# Fitting a nanobody to an LprI-like protein

The surface this nanobody covers is mostly helical, mixing hydrophobic side chains with charged and polar ones, and bordered by loops. It belongs to a lysozyme inhibitor LprI-like N-terminal domain-containing protein from Burkholderiaceae.

Target: MKNITIAALLFAVSTAAFSDGPAFNCAKASSKVEKMICADSTLSSADSVNADMYKEALQTTDNQNRVKQEQRQWLKMRNACQTADCISKAYDTRYNQFQHERLVNSGAVNLDGSTGH

Starting nanobody: QLQLVETGGGLVKPGGSLRLSCVVSGFSIRFTFMAWVRQAPGKELEWVSSIYASRSIIYYEDSVKGRFTISTDNAKNTLYLQMSSLKPEDTAVYYCARGGFFPRGFDYWGQGTQVTVSS

The predicted pose of the binder on its target:
Amino acid sequence: MKNITIAALLFAVSTAAFSDGPAFNCAKASSKVEKMICADSTLSSADSVNADMYKEALQTTDNQNRVKQEQRQWLKMRNACQTADCISKAYDTRYNQFQHERLVNSGAVNLDGSTGH
Amino acid sequence: QLQLVETGGGLVKPGGSLRLSCVVSGFSIRFTFMAWVRQAPGKELEWVSSIYASRSIIYYEDSVKGRFTISTDNAKNTLYLQMSSLKPEDTAVYYCARGGFFPRGFDYWGQGTQVTVSS
């Protein structure tokens, strides 16, 4: 009763579908890794982001076959994970790879790496 | 090339409202986790909120839930923080940042905008 979040209300314009669920159907999840992703809202969101960035990368690259091959290799790595932490690190790694390629492709290269925190 | 510029800070009374803006150039904020991070005087940096706009994925730090709203205008490549029901403990420099997946790995920052909540 005290746990209604504003974030859920911000996106309830038309439908109450899972806005941060994974890009695959959790009712059909059969592997241990897919079940772990579906059971963890952070991993589910990470999968949604990964799918979104993969689609964007395919639309902007000059070499779609390379992007597809990289994604297949990455999925093999993710699917070999035995723990939620391993899966989380796999998503972090792929996210950073996509972001680096976007900066290189836009000409906004940061050769210093990160100035982050 | 790559630039994040915050505006909209100021002095406001407790219970008041303020909207921060961050204009971004050099990358699209739609496909990037963007965050608001703040630093109160003498305190460590504190993550406030993050958004991945393309998938409408939004996170808030517990103390600001229900009071702050993060949003984007993707056409203007601009990040916003609407703050309401402001408290003296919200006093800080507020930074717009580009982050990694969920509130870490911030690699680019704005210069910050001062928010002061005081009688």

All structures and binding effects here are computed, not measured. Each round is compared with the reference, the best design so far, and its substitutions carry forward only if it improves on that design. Numbering is sequential along each chain, and CDR1 to CDR3 are the nanobody's binding loops.

## Round 1: T32S and Y52I

In the nanobody, Thr32 of CDR1 touches target Gln99 and hydrogen-bonds to Arg102. CDR2's Tyr52 lies against target Val49, Asp52 and Met53, hydrogen-bonding to the aspartate. What if both shrink?

Prediction: The pair is expected to hurt greatly. No reliable pose emerges, but losing the tyrosine's ring and hydroxyl is a plausible cost.

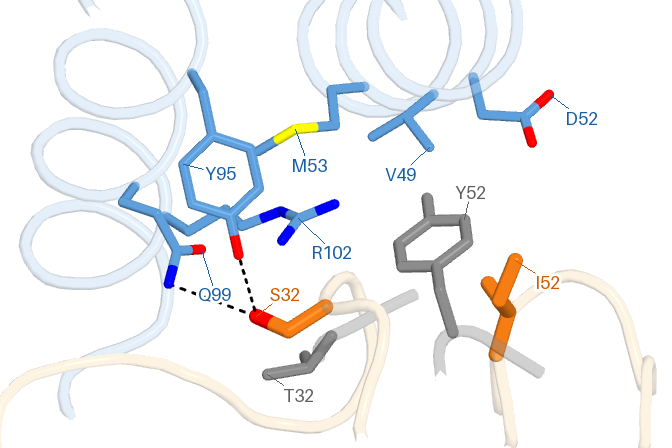
Y52I and T32S, with old side chains gray, new ones orange, and target residues including Asp52 and Arg102 blue. In every panel, a dashed line is a polar contact in that particular model; a bond that most other predictions lack is treated as absent in the text.

## Round 2: S54R and R55H

CDR2's Ser54 hydrogen-bonds to target Asp52, while its neighbor Arg55 touches that aspartate and bonds to target Ser48. Can the arginine move one position?

Prediction: This is expected to hurt. The pose is uncertain, though both hydrogen bonds may depend on the original side chains' reach.

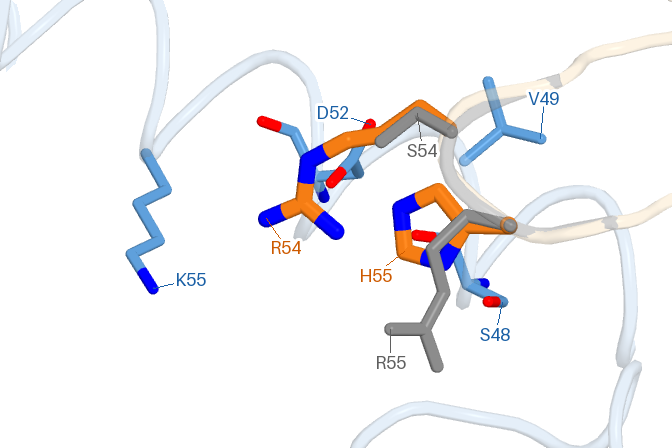
S54R and R55H overlaid on the reference pose, near target Ser48 and Asp52.

## Round 3: S28W and Y108L

CDR1's Ser28 makes a backbone hydrogen bond to target Arg102, and CDR3's Tyr108 grazes target Gly113 and Thr115. Do hydrophobic replacements suit them?

Prediction: They are expected to hurt. Without a dependable pose, the cause stays open.

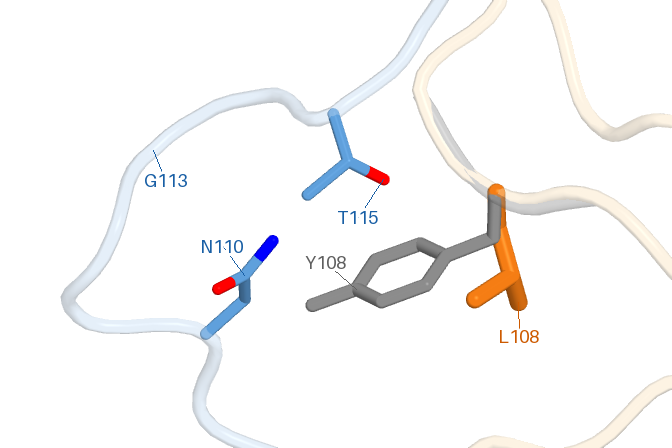
Y108L on the reference pose, beside target Gly113 and Thr115.

## Round 4: M34L and I57K

CDR1's Met34 has no steady target contact, while CDR2's Ile57 rests on target Asp20 and Ser45. How do leucine and lysine fare?

Prediction: Together they are expected to hurt, and the placement is unclear. Lysine could pair with aspartate, but isoleucine's packing may matter more.

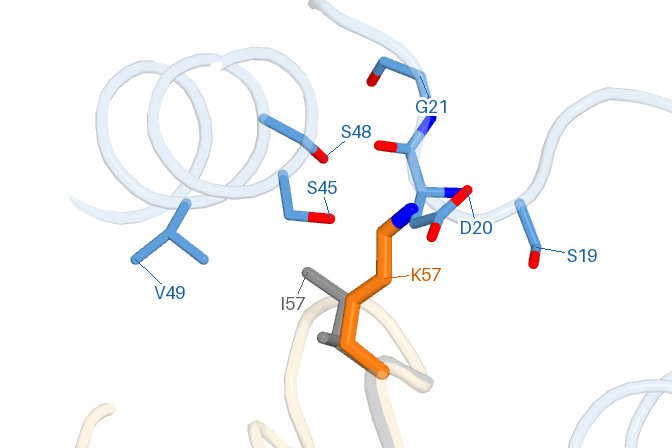
I57K on the reference pose, near target Asp20 and Ser45.

## Round 5: S28A and Y108S

Nanobody Ser28 bonds through its backbone to target Arg102, and nanobody Tyr108 skims target Gly113 and Thr115. What about smaller side chains?

Prediction: Trimming them is expected to hurt badly. The pose is unresolved, and the old contacts do not explain so large a loss.

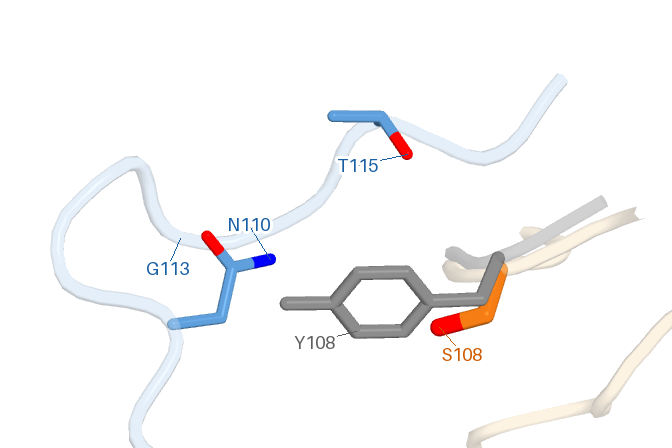
Y108S on the reference pose, beside target Gly113 and Thr115.

## Round 6: S28E and G99L

Nanobody Ser28 and CDR3's Gly99 make backbone hydrogen bonds to target Arg102 and Tyr95, respectively. What do larger residues do here?

Prediction: They are expected to hurt severely. No clear pose results; leucine may crowd the loop or restrict a shape that glycine allows.

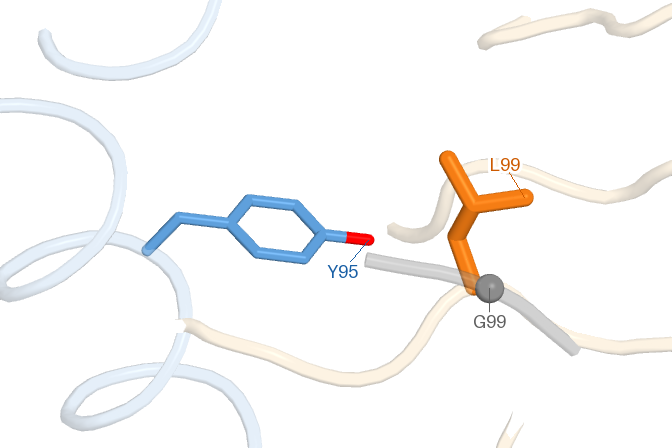
G99L on the reference pose, next to target Tyr95.

## Round 7: Y52W and G100M

Nanobody Tyr52 covers target Val49, Asp52 and Met53, while CDR3's Gly100 just reaches target Tyr95. How does added bulk fare?

Prediction: It is expected to hurt greatly. The arrangement is uncertain, but tryptophan may fail to reproduce tyrosine's bond to the aspartate.

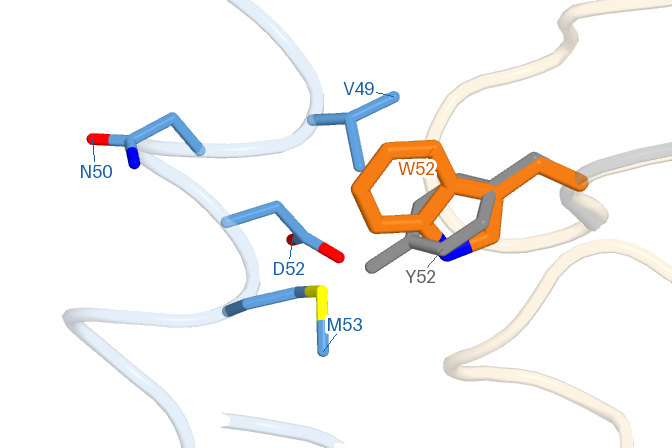
Y52W on the reference pose, among target Val49, Asp52 and Met53.

## Round 8: S56D and G100Y

CDR2's Ser56 has no lasting target partner, and nanobody Gly100 brushes target Tyr95. What do an acid and a ring bring?

Prediction: The pair is expected to make little difference, so the reference stays. In a shifted pose, nanobody Tyr100 meets target Asn96, nanobody Arg104 hydrogen-bonds to target Ser88, and the new aspartate remains unengaged. New contacts need not improve predicted binding.

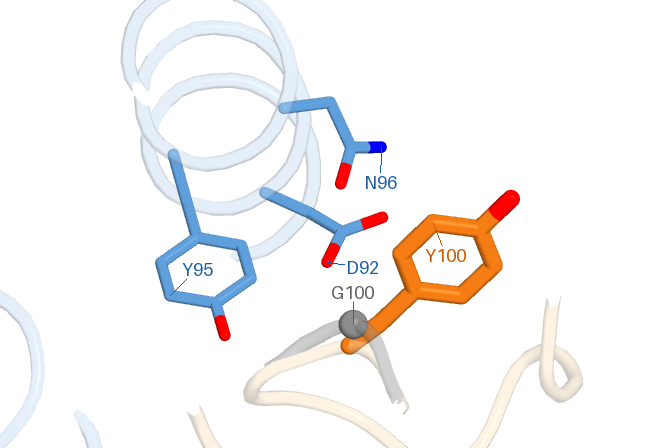
G100Y near target Tyr95 and Asn96, with the old binder overlaid on the new pose.

## Round 9: S56F and Y108Q

Nanobody Ser56 lacks a steady contact, and nanobody Tyr108 lightly touches target Gly113 and Thr115. What if one gains a ring as the other loses one?

Prediction: The trade is expected to hurt. No trustworthy pose shows which substitution is responsible.

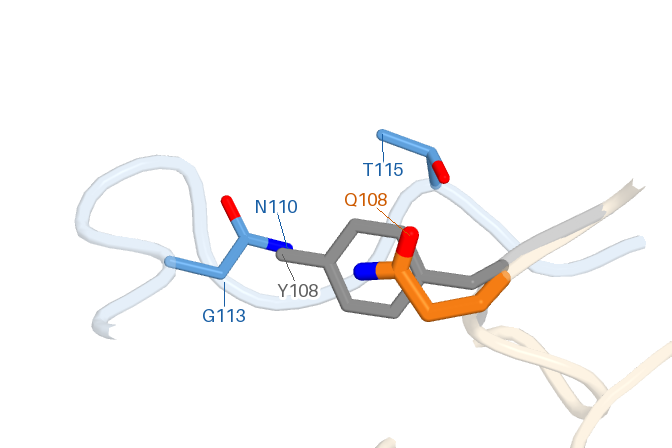
Y108Q on the reference pose, beside target Gly113 and Thr115.

## Round 10: T32Y and S56V

Nanobody Thr32 sits against target Gln99 and bonds to Arg102, while nanobody Ser56 has no regular partner. Do tyrosine and valine fit?

Prediction: These substitutions are expected to hurt badly. The pose is unsettled; tyrosine may be too large for threonine's space.

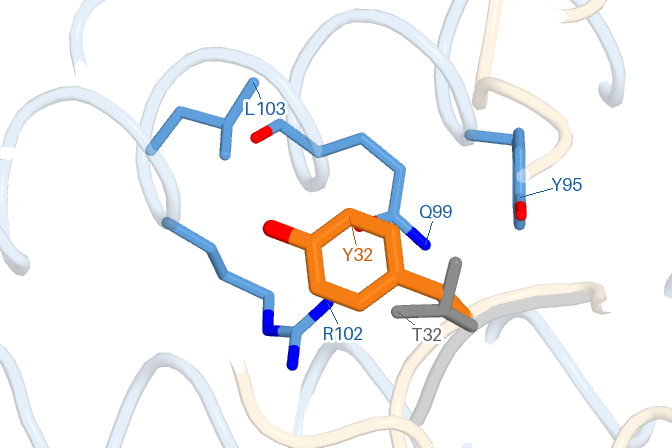
T32Y on the reference pose, near target Gln99 and Arg102.

## Round 11: F31W and R55T

CDR1's Phe31 leans on target Asp52 and Glu56, with backbone bonds to target Gln99 and Arg102. Nanobody Arg55 contacts target Ser48 and Asp52. What if the first grows and the second shortens?

Prediction: This is expected to hurt severely, leaving no convincing pose. Tryptophan may crowd the helices, and threonine probably lacks arginine's reach.

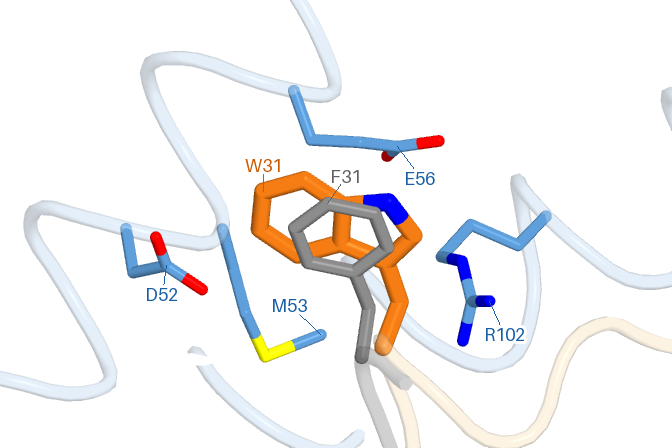
F31W on the reference pose, near target Asp52, Glu56 and Arg102.

## Round 12: S54P and Y108R

Nanobody Ser54 hydrogen-bonds to target Asp52, and nanobody Tyr108 grazes target Gly113 and Thr115. How do proline and arginine compare?

Prediction: They are expected to hurt greatly. The geometry is doubtful, but proline cannot donate serine's hydrogen bond and may distort CDR2.

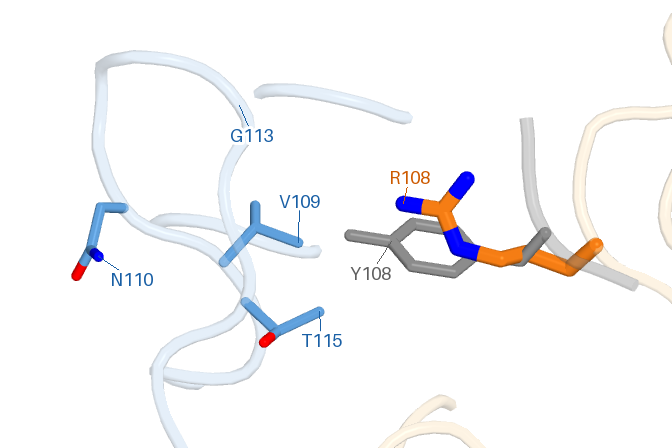
Y108R beside target Val109, Gly113 and Thr115.

## Round 13: Y52N and R55G

Nanobody Tyr52 and Arg55 both press against target Asp52 and together reach target Ser48, Val49 and Met53. Can smaller residues serve?

Prediction: Shrinking both is expected to hurt badly. No firm pose emerges, and much of CDR2's packing is probably lost.

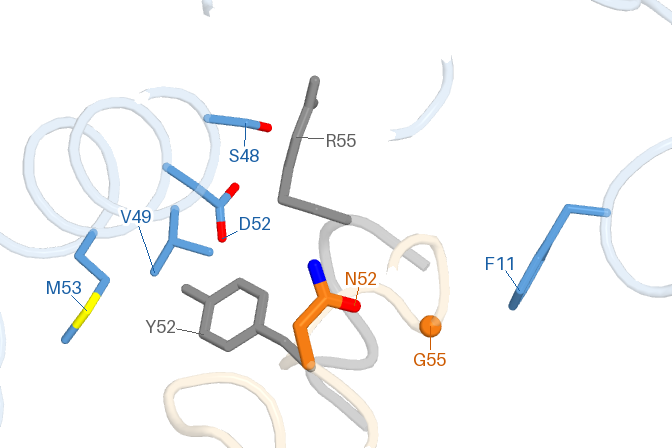
Y52N and R55G on the reference pose, near target Ser48, Val49 and Asp52.

## Round 14: F33L and S56E

CDR1's Phe33 lies against target Val49 and Tyr95, with a backbone bond to the latter. Nanobody Ser56 has no steady partner. What do leucine and glutamate change?

Prediction: The combination is expected to hurt severely. Its pose is unreliable, though leucine may bridge the two target residues less well than a flat ring.

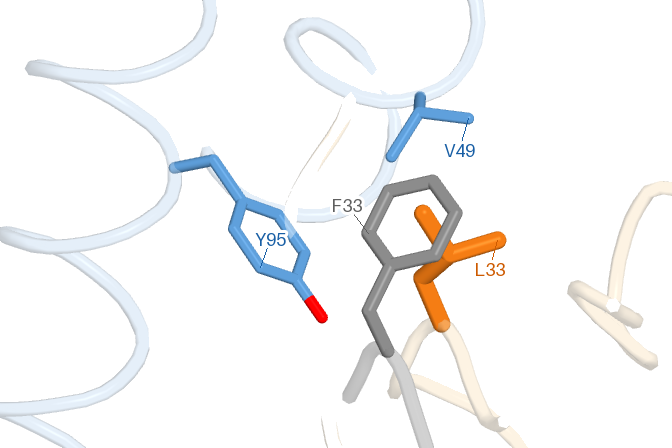
F33L with target Val49 and Tyr95.

## Round 15: S56G and I58T

Neither Ser56 nor Ile58 in CDR2 touches the target consistently. What happens with glycine and threonine?

Prediction: The pair is expected to help greatly, and this design becomes the reference. Both new residues lightly touch target Phe18, and the threonine also brushes target Ala16. Nanobody Thr32 gains a hydrogen bond to target Gln99.

These modest contacts do not fully explain the gain. Glycine may ease a tight turn, and threonine may suit a partly exposed position, but neither is tested alone.

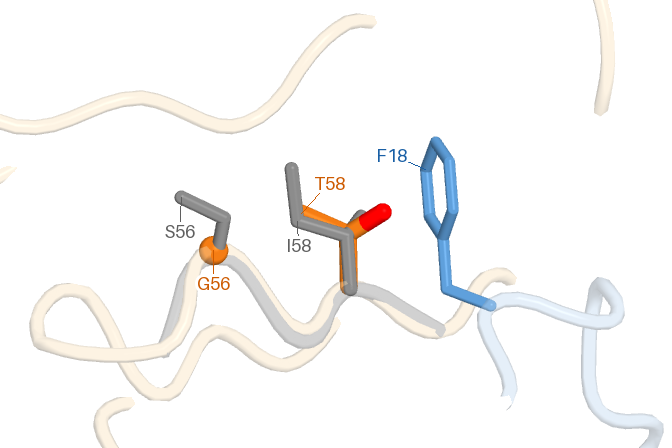
S56G and I58T near target Phe18, with the old binder overlaid on the new pose.

## Round 16: Y59E and R98T

In the new reference, CDR2's Tyr59 skims target Ser45, and CDR3's Arg98 rests on target Leu103. What follows from adding an acid and removing a positive charge?

Prediction: This is expected to help, and both substitutions are kept. Nanobody Glu59 grazes target Thr42, while nanobody Thr98 has no steady contact. The pose shifts: nanobody Leu2 gains a backbone-to-backbone bond with target Ala108, and nanobody Phe27 settles against target Arg102 and Ala108. Nanobody Gly99 loses its bond to target Tyr95, and nanobody Phe101 leaves target Ala46 and Val49. The benefit may come from this reseating.

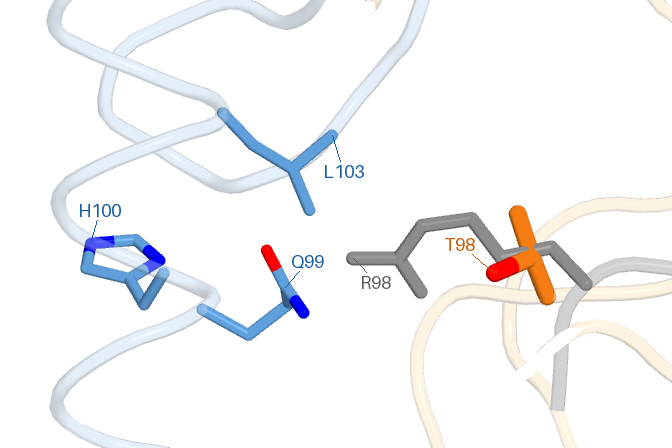
R98T near target Gln99, His100 and Leu103.

## The resulting design: S56G, I58T, Y59E and R98T

The best design comes from round 16 and is predicted to be far better than the start.

Final nanobody: QLQLVETGGGLVKPGGSLRLSCVVSGFSIRFTFMAWVRQAPGKELEWVSSIYASRGITEYEDSVKGRFTISTDNAKNTLYLQMSSLKPEDTAVYYCATGGFFPRGFDYWGQGTQVTVSS

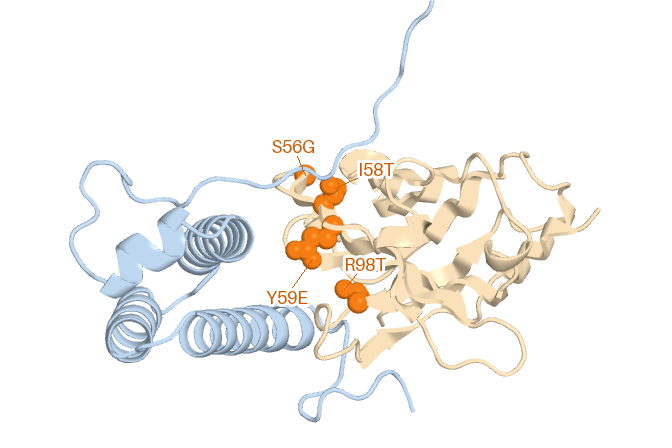
The final complex, with the target pale blue, the binder pale orange and the substituted side chains as orange spheres.

## What this target wants

The predictions favor an aromatic core on the helices: nanobody Phe31 against target Asp52, Glu56 and Arg102, nanobody Phe33 across target Val49 and Tyr95, and nanobody Tyr52 over target Val49 and Met53.

They also favor well-placed polar groups. In the confidently modelled final complex, nanobody Tyr52 and Ser54 hydrogen-bond to target Asp52, and the compact nanobody Thr32 bonds to target Tyr95 and Gln99. The long, positive nanobody Arg55 bonds to target Ser48 and forms a salt bridge with target Asp20.

Around this core, the favored nanobody pairs are Gly56 with Thr58, whose backbone bonds to target Phe18, and Glu59 with Thr98. Nanobody Tyr108, which ends up against target Val109, Gly113 and Thr115, looks worth keeping, since every variant replacing it fares worse.

The predictions argue against resizing the core aromatics, replacing the residues that surround target Asp52, or adding bulk at nanobody positions 32 and 99. Because substitutions always come in pairs, each single-position preference remains an inference.